Mutating a minibinder against a Natrinema glutaminyl transferase

The target was the Natrinema protein annotated as glutaminyl transferase, lysine biosynthesis regulator/ribosomal protein S6 modification enzyme, possibly just one domain of it.

Target sequence: MTAPAKPVVGRLETVAVSGTDTTETVIAKADTGADRTTIDETLLERIGSTGAIDDVTVRSGGSAESRDIVAISVDVRSVDRGPRVVLADVDDRQPYTGEVLLGSDLLDGFYVDCELQNTTVNAD

Starting minibinder sequence: MTEEDEEKLMRLSYFFMMAVYLLLEKRLKEPDFDDESLEKFMRKALKSYIKQVENFLKEVAKR

Co-folded model of the target and the binder:
């Protein structure tokens, strides 16, 4: 008997992201090189924040900055695993693709297909 | 109290419970996350939750 296969997620995914106030459906980018899922600070304001429940120091370009860690719920719409609460760091993602970056904390248990983009499969 | 108020209160409470759960899970899984850090961040989560509930109750009382 074969074990169940891990679900596959694309490089880009449609996700439902929930906070304390509401849920929004947005595009997320899968990043196996990131340890933590990241949420755009403006998206977080729209869905409602728990407030910082942790912080982390991030070093970049010879400087260090502190990022808040918040709890959010993320549901990857292309797979039937249901929503999952993660501890995400907060950053400005406006310059980047995807208002959510899916890190290894959320990608554990999935394969990532770099050629797959599930940005229209859940547009119902 | 309206259905929207009930839903908001339940949502606030759900996220607090999940934040506590995730902090406890982190304590169990990560050797460098010690008891002092756990207490610090659980207190932050509780403070934030209390403030959110207080604000919610004030808004309901205004109506």

All structures and binding effects described here were predicted by computation, and none was measured.

The first candidate combined R11T in the binder's first helix with F41Y and K44D in its second. Predicted binding was reduced, and the starting design remained the running best. Neither sequence could be placed reliably on the target, so there were no trustworthy contacts to explain the loss.

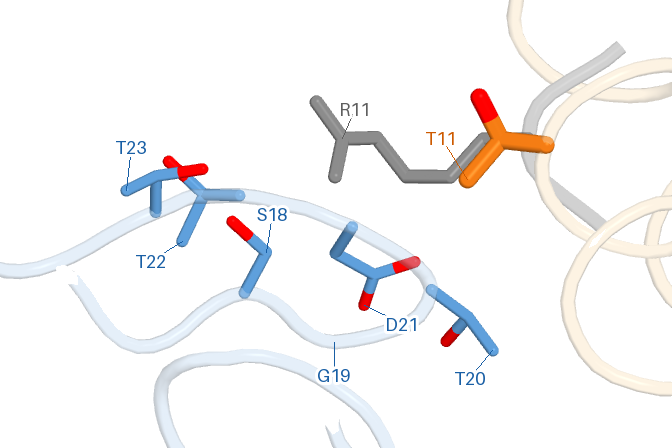
R11T near target Ser18 through Thr23, with the old side chain in gray, the new one in orange and target residues in blue. Only one of the repeated predictions is pictured each time, with dashes for its possible hydrogen bonds; some don't hold up in repeat predictions, and the text doesn't count them.

R11H, F15H and K26Q, all in the first helix, were together predicted to be deleterious. They replaced two positive side chains and a hydrophobic ring with polar groups. The binding mode stayed uncertain, and no single mutation could be blamed.

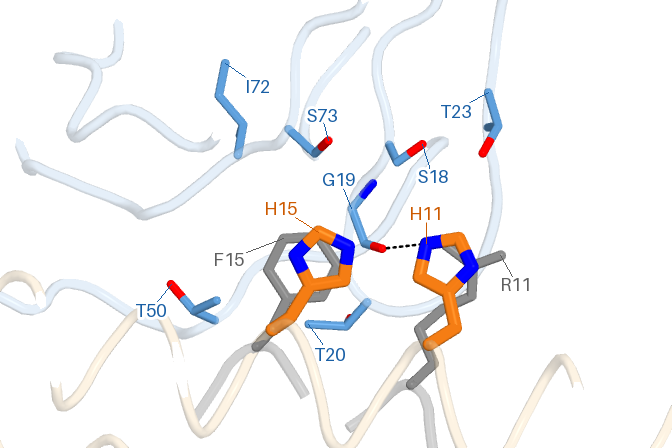
F15H and R11H with target residues including Thr20, Thr50, Ile72 and Ser73.

With L12Y, F15N and L22V, predicted binding fell. This candidate put polar groups at binder positions 12 and 15 and shortened the side chain at 22, but lacked a dependable placement to show which change mattered.

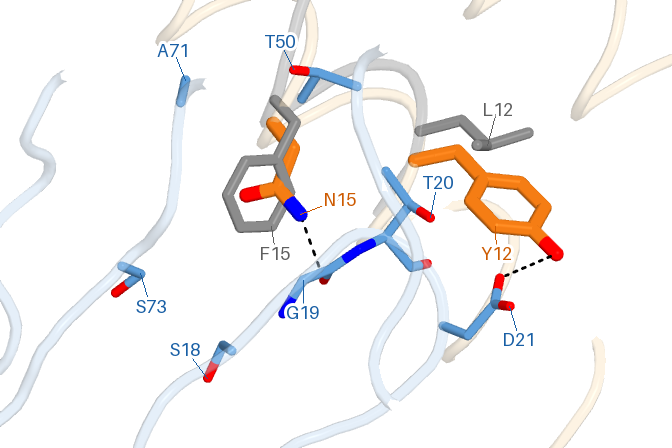
F15N and L12Y with target residues including Thr20, Asp21, Thr50 and Ala71.

M42L was predicted to be neutral. It traded one hydrophobic side chain for another in the second helix and left the binder's position unresolved. The mutation was not kept.

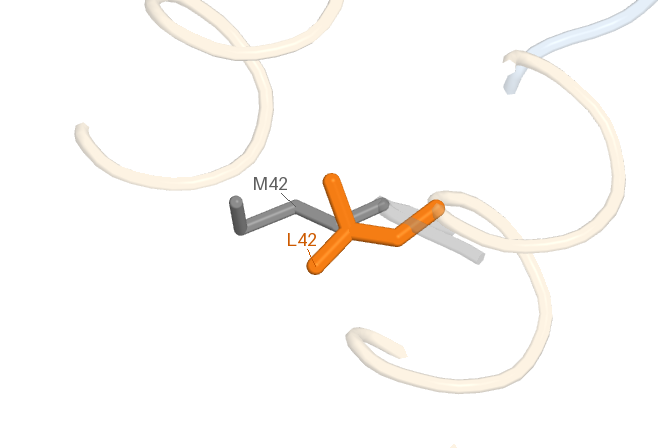
M42L, with no target residue close enough to be drawn.

Combining Y14R, F15Y and K44D reduced predicted binding. An aromatic ring gave way to a positive charge, its neighbor gained a hydroxyl, and a charge in the second helix was reversed. The model was too uncertain to connect any of this to the target.

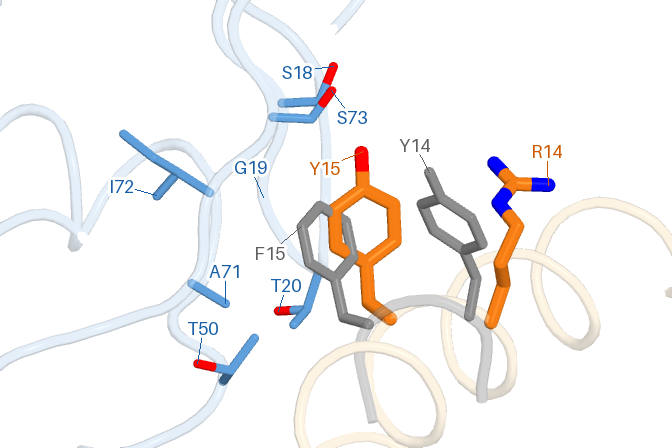
F15Y and Y14R with target residues including Thr20, Ala71, Ile72 and Ser73.

R11N, L12T and Q52N left predicted binding essentially unchanged, and were set aside. All three introduced small polar side chains without settling the binder's placement. Their individual effects could have been small or could have cancelled out.

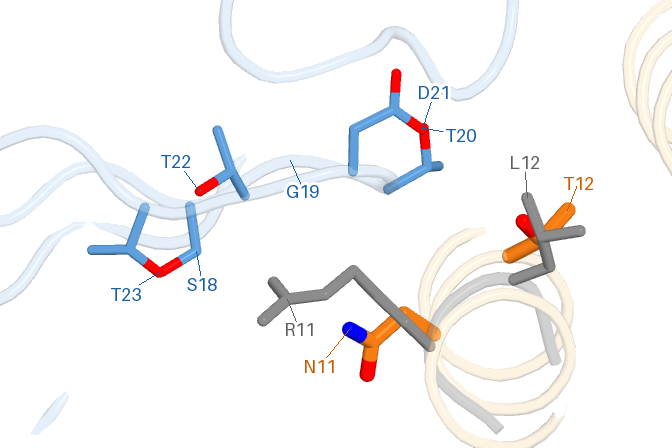
R11N and L12T beside target Ser18 through Thr23.

On its own, R11E was predicted to be deleterious. Turning the binder's positive Arg11 negative might suit this acidic target poorly, though no reliable contacts supported that inference.

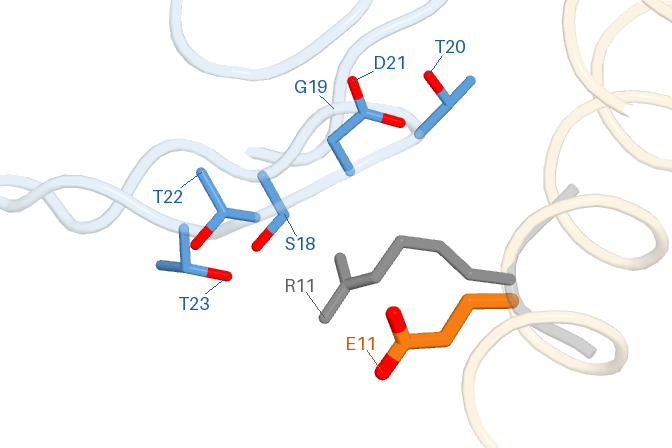
R11E beside target Ser18 through Thr23.

R11Q lowered predicted binding as well, again without a defined interface. Glutamine is uncharged, so repulsion alone could not account for both single mutations. Arginine itself may have contributed something, although the neutral candidate containing R11N showed that its loss was not always costly.

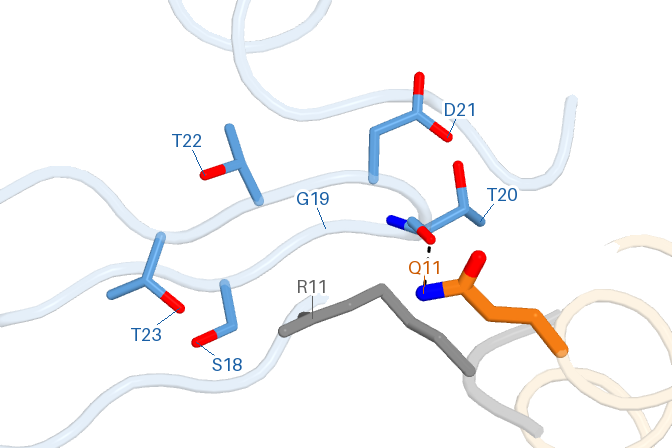
R11Q beside target Ser18 through Thr23.

For R11I, L22G and L23K together, predicted binding was reduced. Glycine removes a side chain and tends to destabilize helices, making it a plausible liability. However, all three changes shared the first helix, and the uncertain model could not separate them.

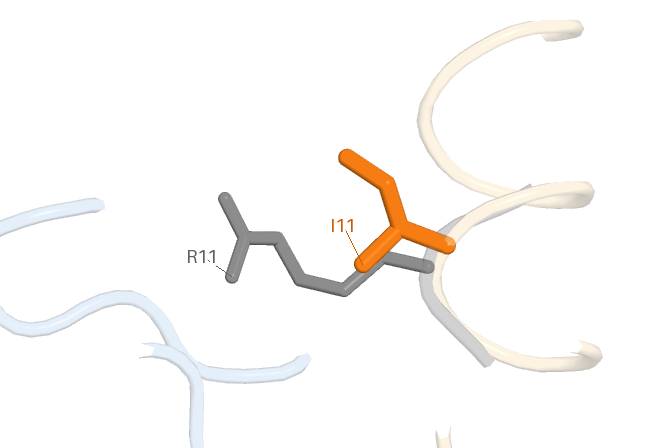
R11I with the old binder laid onto the new pose and no target residue close enough to be drawn.

M18Q made no appreciable difference to predicted binding and was not retained. It replaced a hydrophobic side chain in the first helix with a polar one of similar length, while the binding mode remained in doubt.

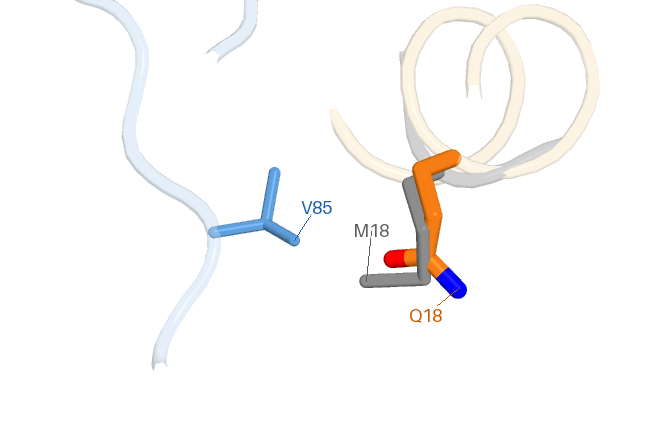
M18Q beside target Val85.

K44I was predicted to be deleterious. Like K44D in earlier combinations, it took a positive charge from the binder's second helix. That may have mattered, but no credible contacts were available to explain the result.

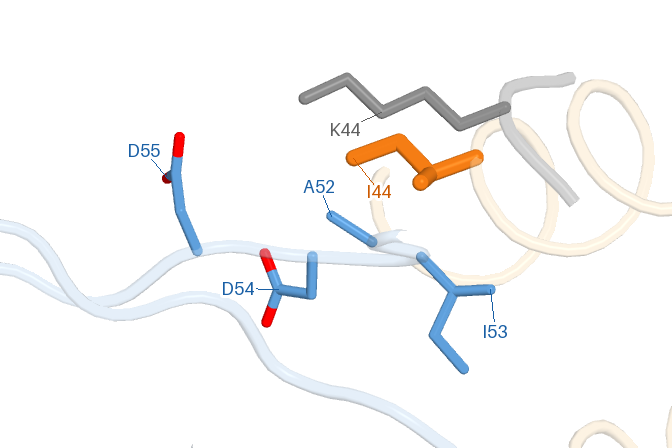
K44I near target Ala52, Ile53, Asp54 and Asp55.

The predicted effect of Q52S was neutral. Shortening this polar side chain in the second helix did not help locate the binder on the target, and the mutation was dropped.

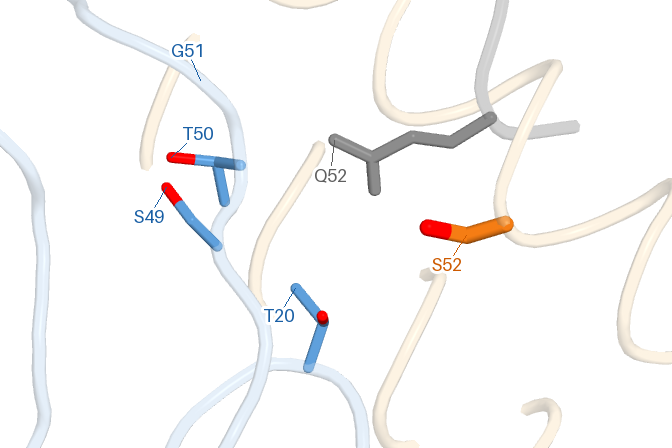
Q52S near target Thr20, Ser49, Thr50 and Gly51.

Y14W also left predicted binding about where it was. The larger aromatic ring in the first helix brought no well-defined interface, so the starting design was still the running best.

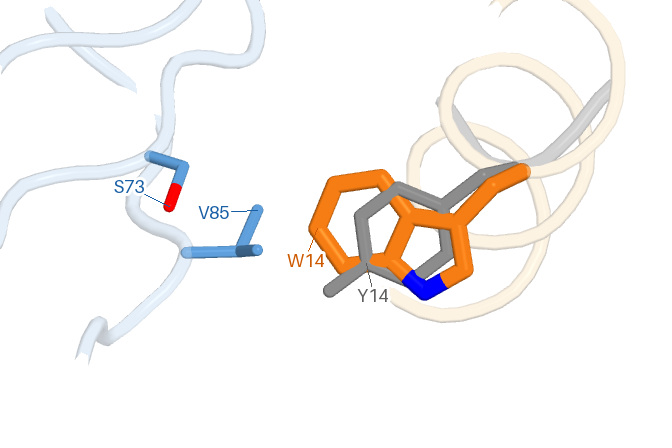
Y14W near target Ser73 and Val85.

S48N improved predicted binding and became the running best. The binder now had a credible position on the target. From the second helix, its Asn48 hydrogen-bonded to the backbone of target Thr50 and Ala52 and rested against the intervening Gly51. Asparagine reaches farther than serine, and its amide can both donate and accept hydrogen bonds, which probably suited the accessible backbone of this loop.

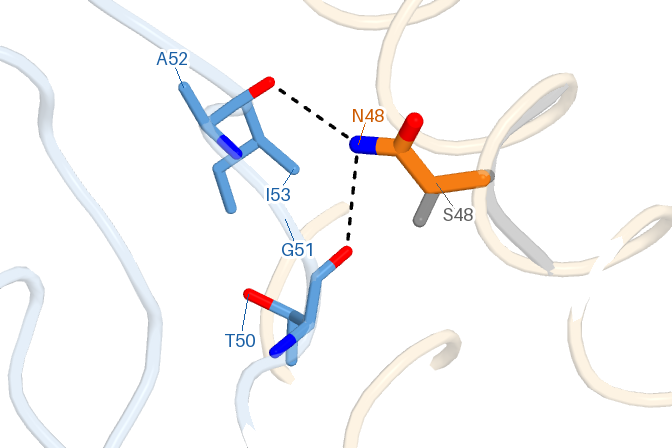
S48N with target Thr50, Gly51, Ala52 and Ile53.

Added to this new background, L22M reduced predicted binding and was discarded. The binder's Leu22 had lain against target strand residues Val85, Val86 and Leu87, and methionine touched the same stretch. Elsewhere, binder Phe15, Phe41 and Lys44 lost contact with target Ala71, Asp55 and Ala52, respectively. Binder Lys26 reached target Asp54, while binder Asn48 and Gln52 gained hydrogen bonds to the target's Ser49 backbone and Thr20. These mixed changes offered no clear explanation, though branched leucine may have fitted the strand more snugly than flexible methionine.

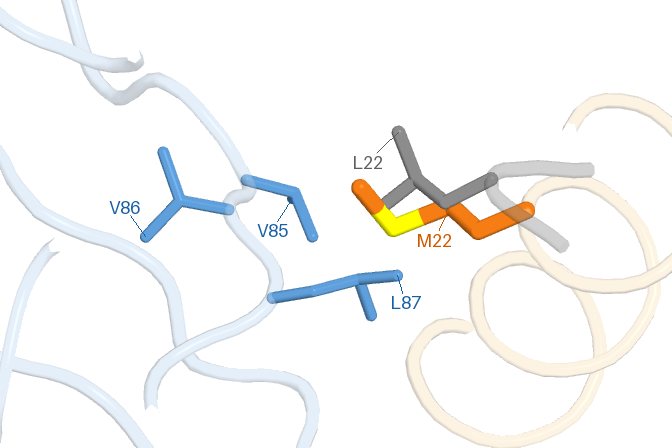
L22M with target Val85, Val86 and Leu87.

F15H, this time alone, was predicted to be strongly deleterious. The binder's Phe15 had occupied a broad patch formed by target Ser18, Gly19, Thr20, Thr50, Ala71, Ile72 and Ser73. With histidine there, the binder could no longer be placed reliably, and the mutation was rejected. A large nonpolar ring was apparently needed to cover this patch. That reading also fitted the earlier losses with histidine, asparagine and tyrosine, all more polar than phenylalanine, although those had come with other mutations.

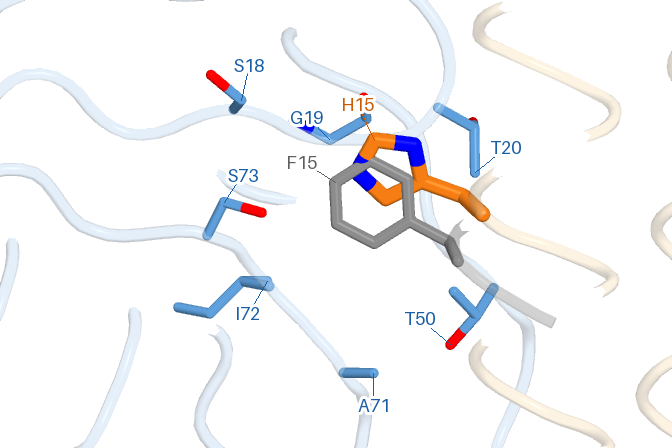
F15H with target Ser18, Gly19, Thr20, Thr50, Ala71, Ile72 and Ser73.

L23R greatly improved predicted binding, and joined S48N in the running best. The binder's Leu23 had touched target Asp54, leaving a hydrocarbon side chain against a negative charge. Arginine formed a salt bridge with that strand residue, the likely source of the gain. Binder Phe41 also exchanged its contact with target Asp55 for one with the hydrophobic Leu87, and binder Gln52 came against target Thr50. The earlier L23K had offered a positive charge too, but R11I, L22G and the unresolved binding mode could have hidden any benefit.

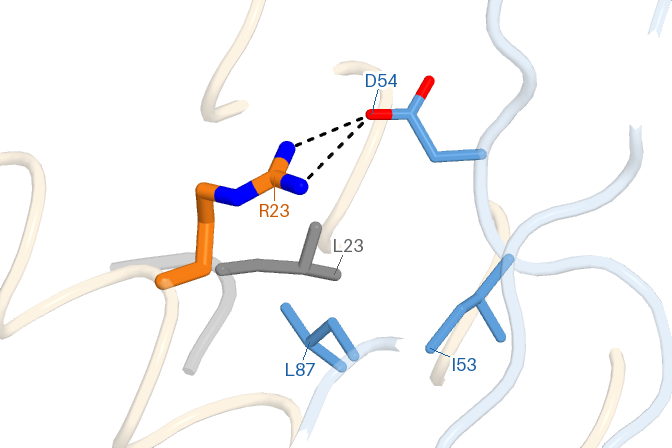
L23R with target Ile53, Asp54 and Leu87.

The combination of L12M, Y14F and K26E was predicted to be beneficial, and all three were carried forward into the running best. Binder Met12 kept leucine's contact with target Thr20 and also reached Thr50. Binder Phe14 lay against target Val85, as tyrosine had, but without the hydroxyl. Binder Lys26 had lacked a consistent partner, whereas Glu26 formed a salt bridge with the target's loop residue Arg36.

Nearby, binder Phe16 and Ala19 gained contact with target Ile53. Binder Arg11 let go of target Asp21 and Thr22 and hydrogen-bonded to the backbone of Thr20 instead. Both the new charge pair and the wider hydrophobic contact could have helped, but none of the mutations was tested alone, so the credit belonged to the set.

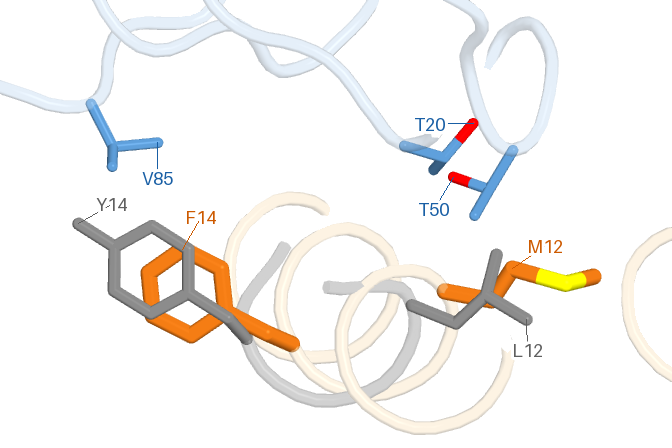
L12M and Y14F with target Thr20, Thr50 and Val85.

R23I sharply reduced predicted binding and was not kept. The binder's Arg23 had formed its salt bridge with target Asp54 while also lying against Ile69 and Leu87. Isoleucine touched only target Ile53 and Leu87. Binder Met12 also lost target Thr50, while binder Phe15 gained target Ser18. The mutation removed a positive charge close to target Arg36, but any relief from repulsion was apparently outweighed by the lost salt bridge. Both leucine and isoleucine had now fared far worse than arginine, suggesting that hydrophobic contact alone was not enough here.

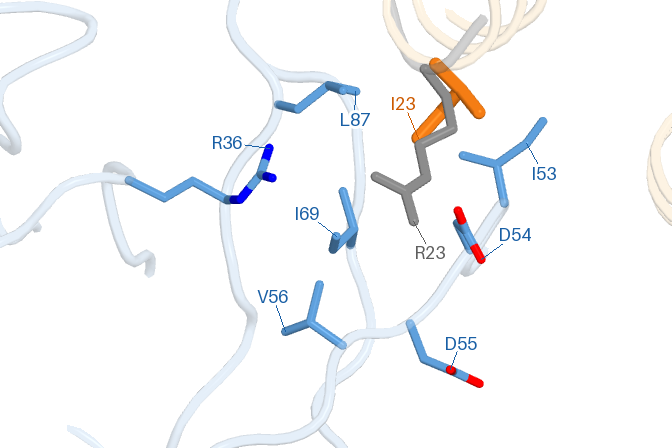
R23I with target residues including Arg36, Ile53, Asp54, Ile69 and Leu87.

The best design overall carried L12M, Y14F, L23R, K26E and S48N. Its predicted binding was greatly improved over the start, and its interface was modelled with confidence.

Final sequence: MTEEDEEKLMRMSFFFMMAVYLRLEERLKEPDFDDESLEKFMRKALKNYIKQVENFLKEVAKR

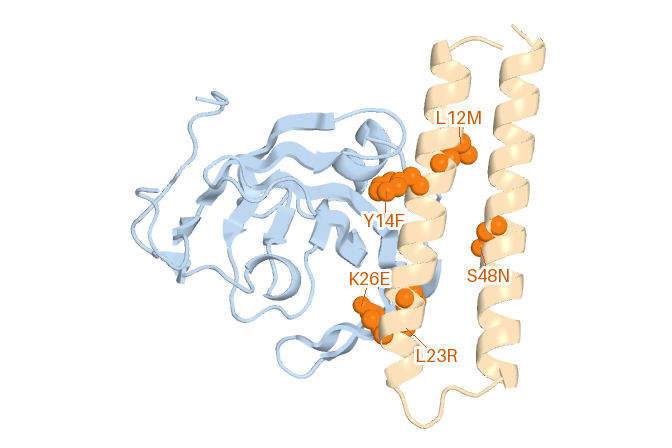
The whole final complex, with the target in pale blue, the binder in pale orange and the side chains that differ from the start as orange spheres.

Against this target, the predictions favored a first helix presenting a hydrophobic face with matching charges at its ends. Binder position 15 called for phenylalanine, which in the final model covered target Gly19, Thr20 and Ala71 through Ser73. Position 22 did best with leucine against target Val85 through Leu87. Around them, binder Phe14 and Met18 met target Val85, binder Met12 met target Thr20 and Thr50, and binder Phe16, Ala19 and Phe41 met target Ile53. The evidence for particular side chains at these supporting positions was weaker.

Among the charges, the clearest predicted preference was for arginine at binder position 23, paired with target Asp54, which binder Arg27 also engaged. Binder Glu26 complemented target Arg36, and at the other end of the helix binder Lys8 paired with target Asp21 while binder Arg11 bonded to the backbone of target Thr20. The second helix was favored with amide side chains facing the loop around target Thr50. Asn48 first brought a defined binding mode, although in the final model it was binder Gln52 that held this backbone, and Asn48 showed no steady contact.

The predictions argued against a more polar residue at binder position 15, methionine at 22, and leucine or isoleucine at 23. More tentatively, since those results came without a reliable interface, they also disfavored glutamate or glutamine at 11 and isoleucine at 44.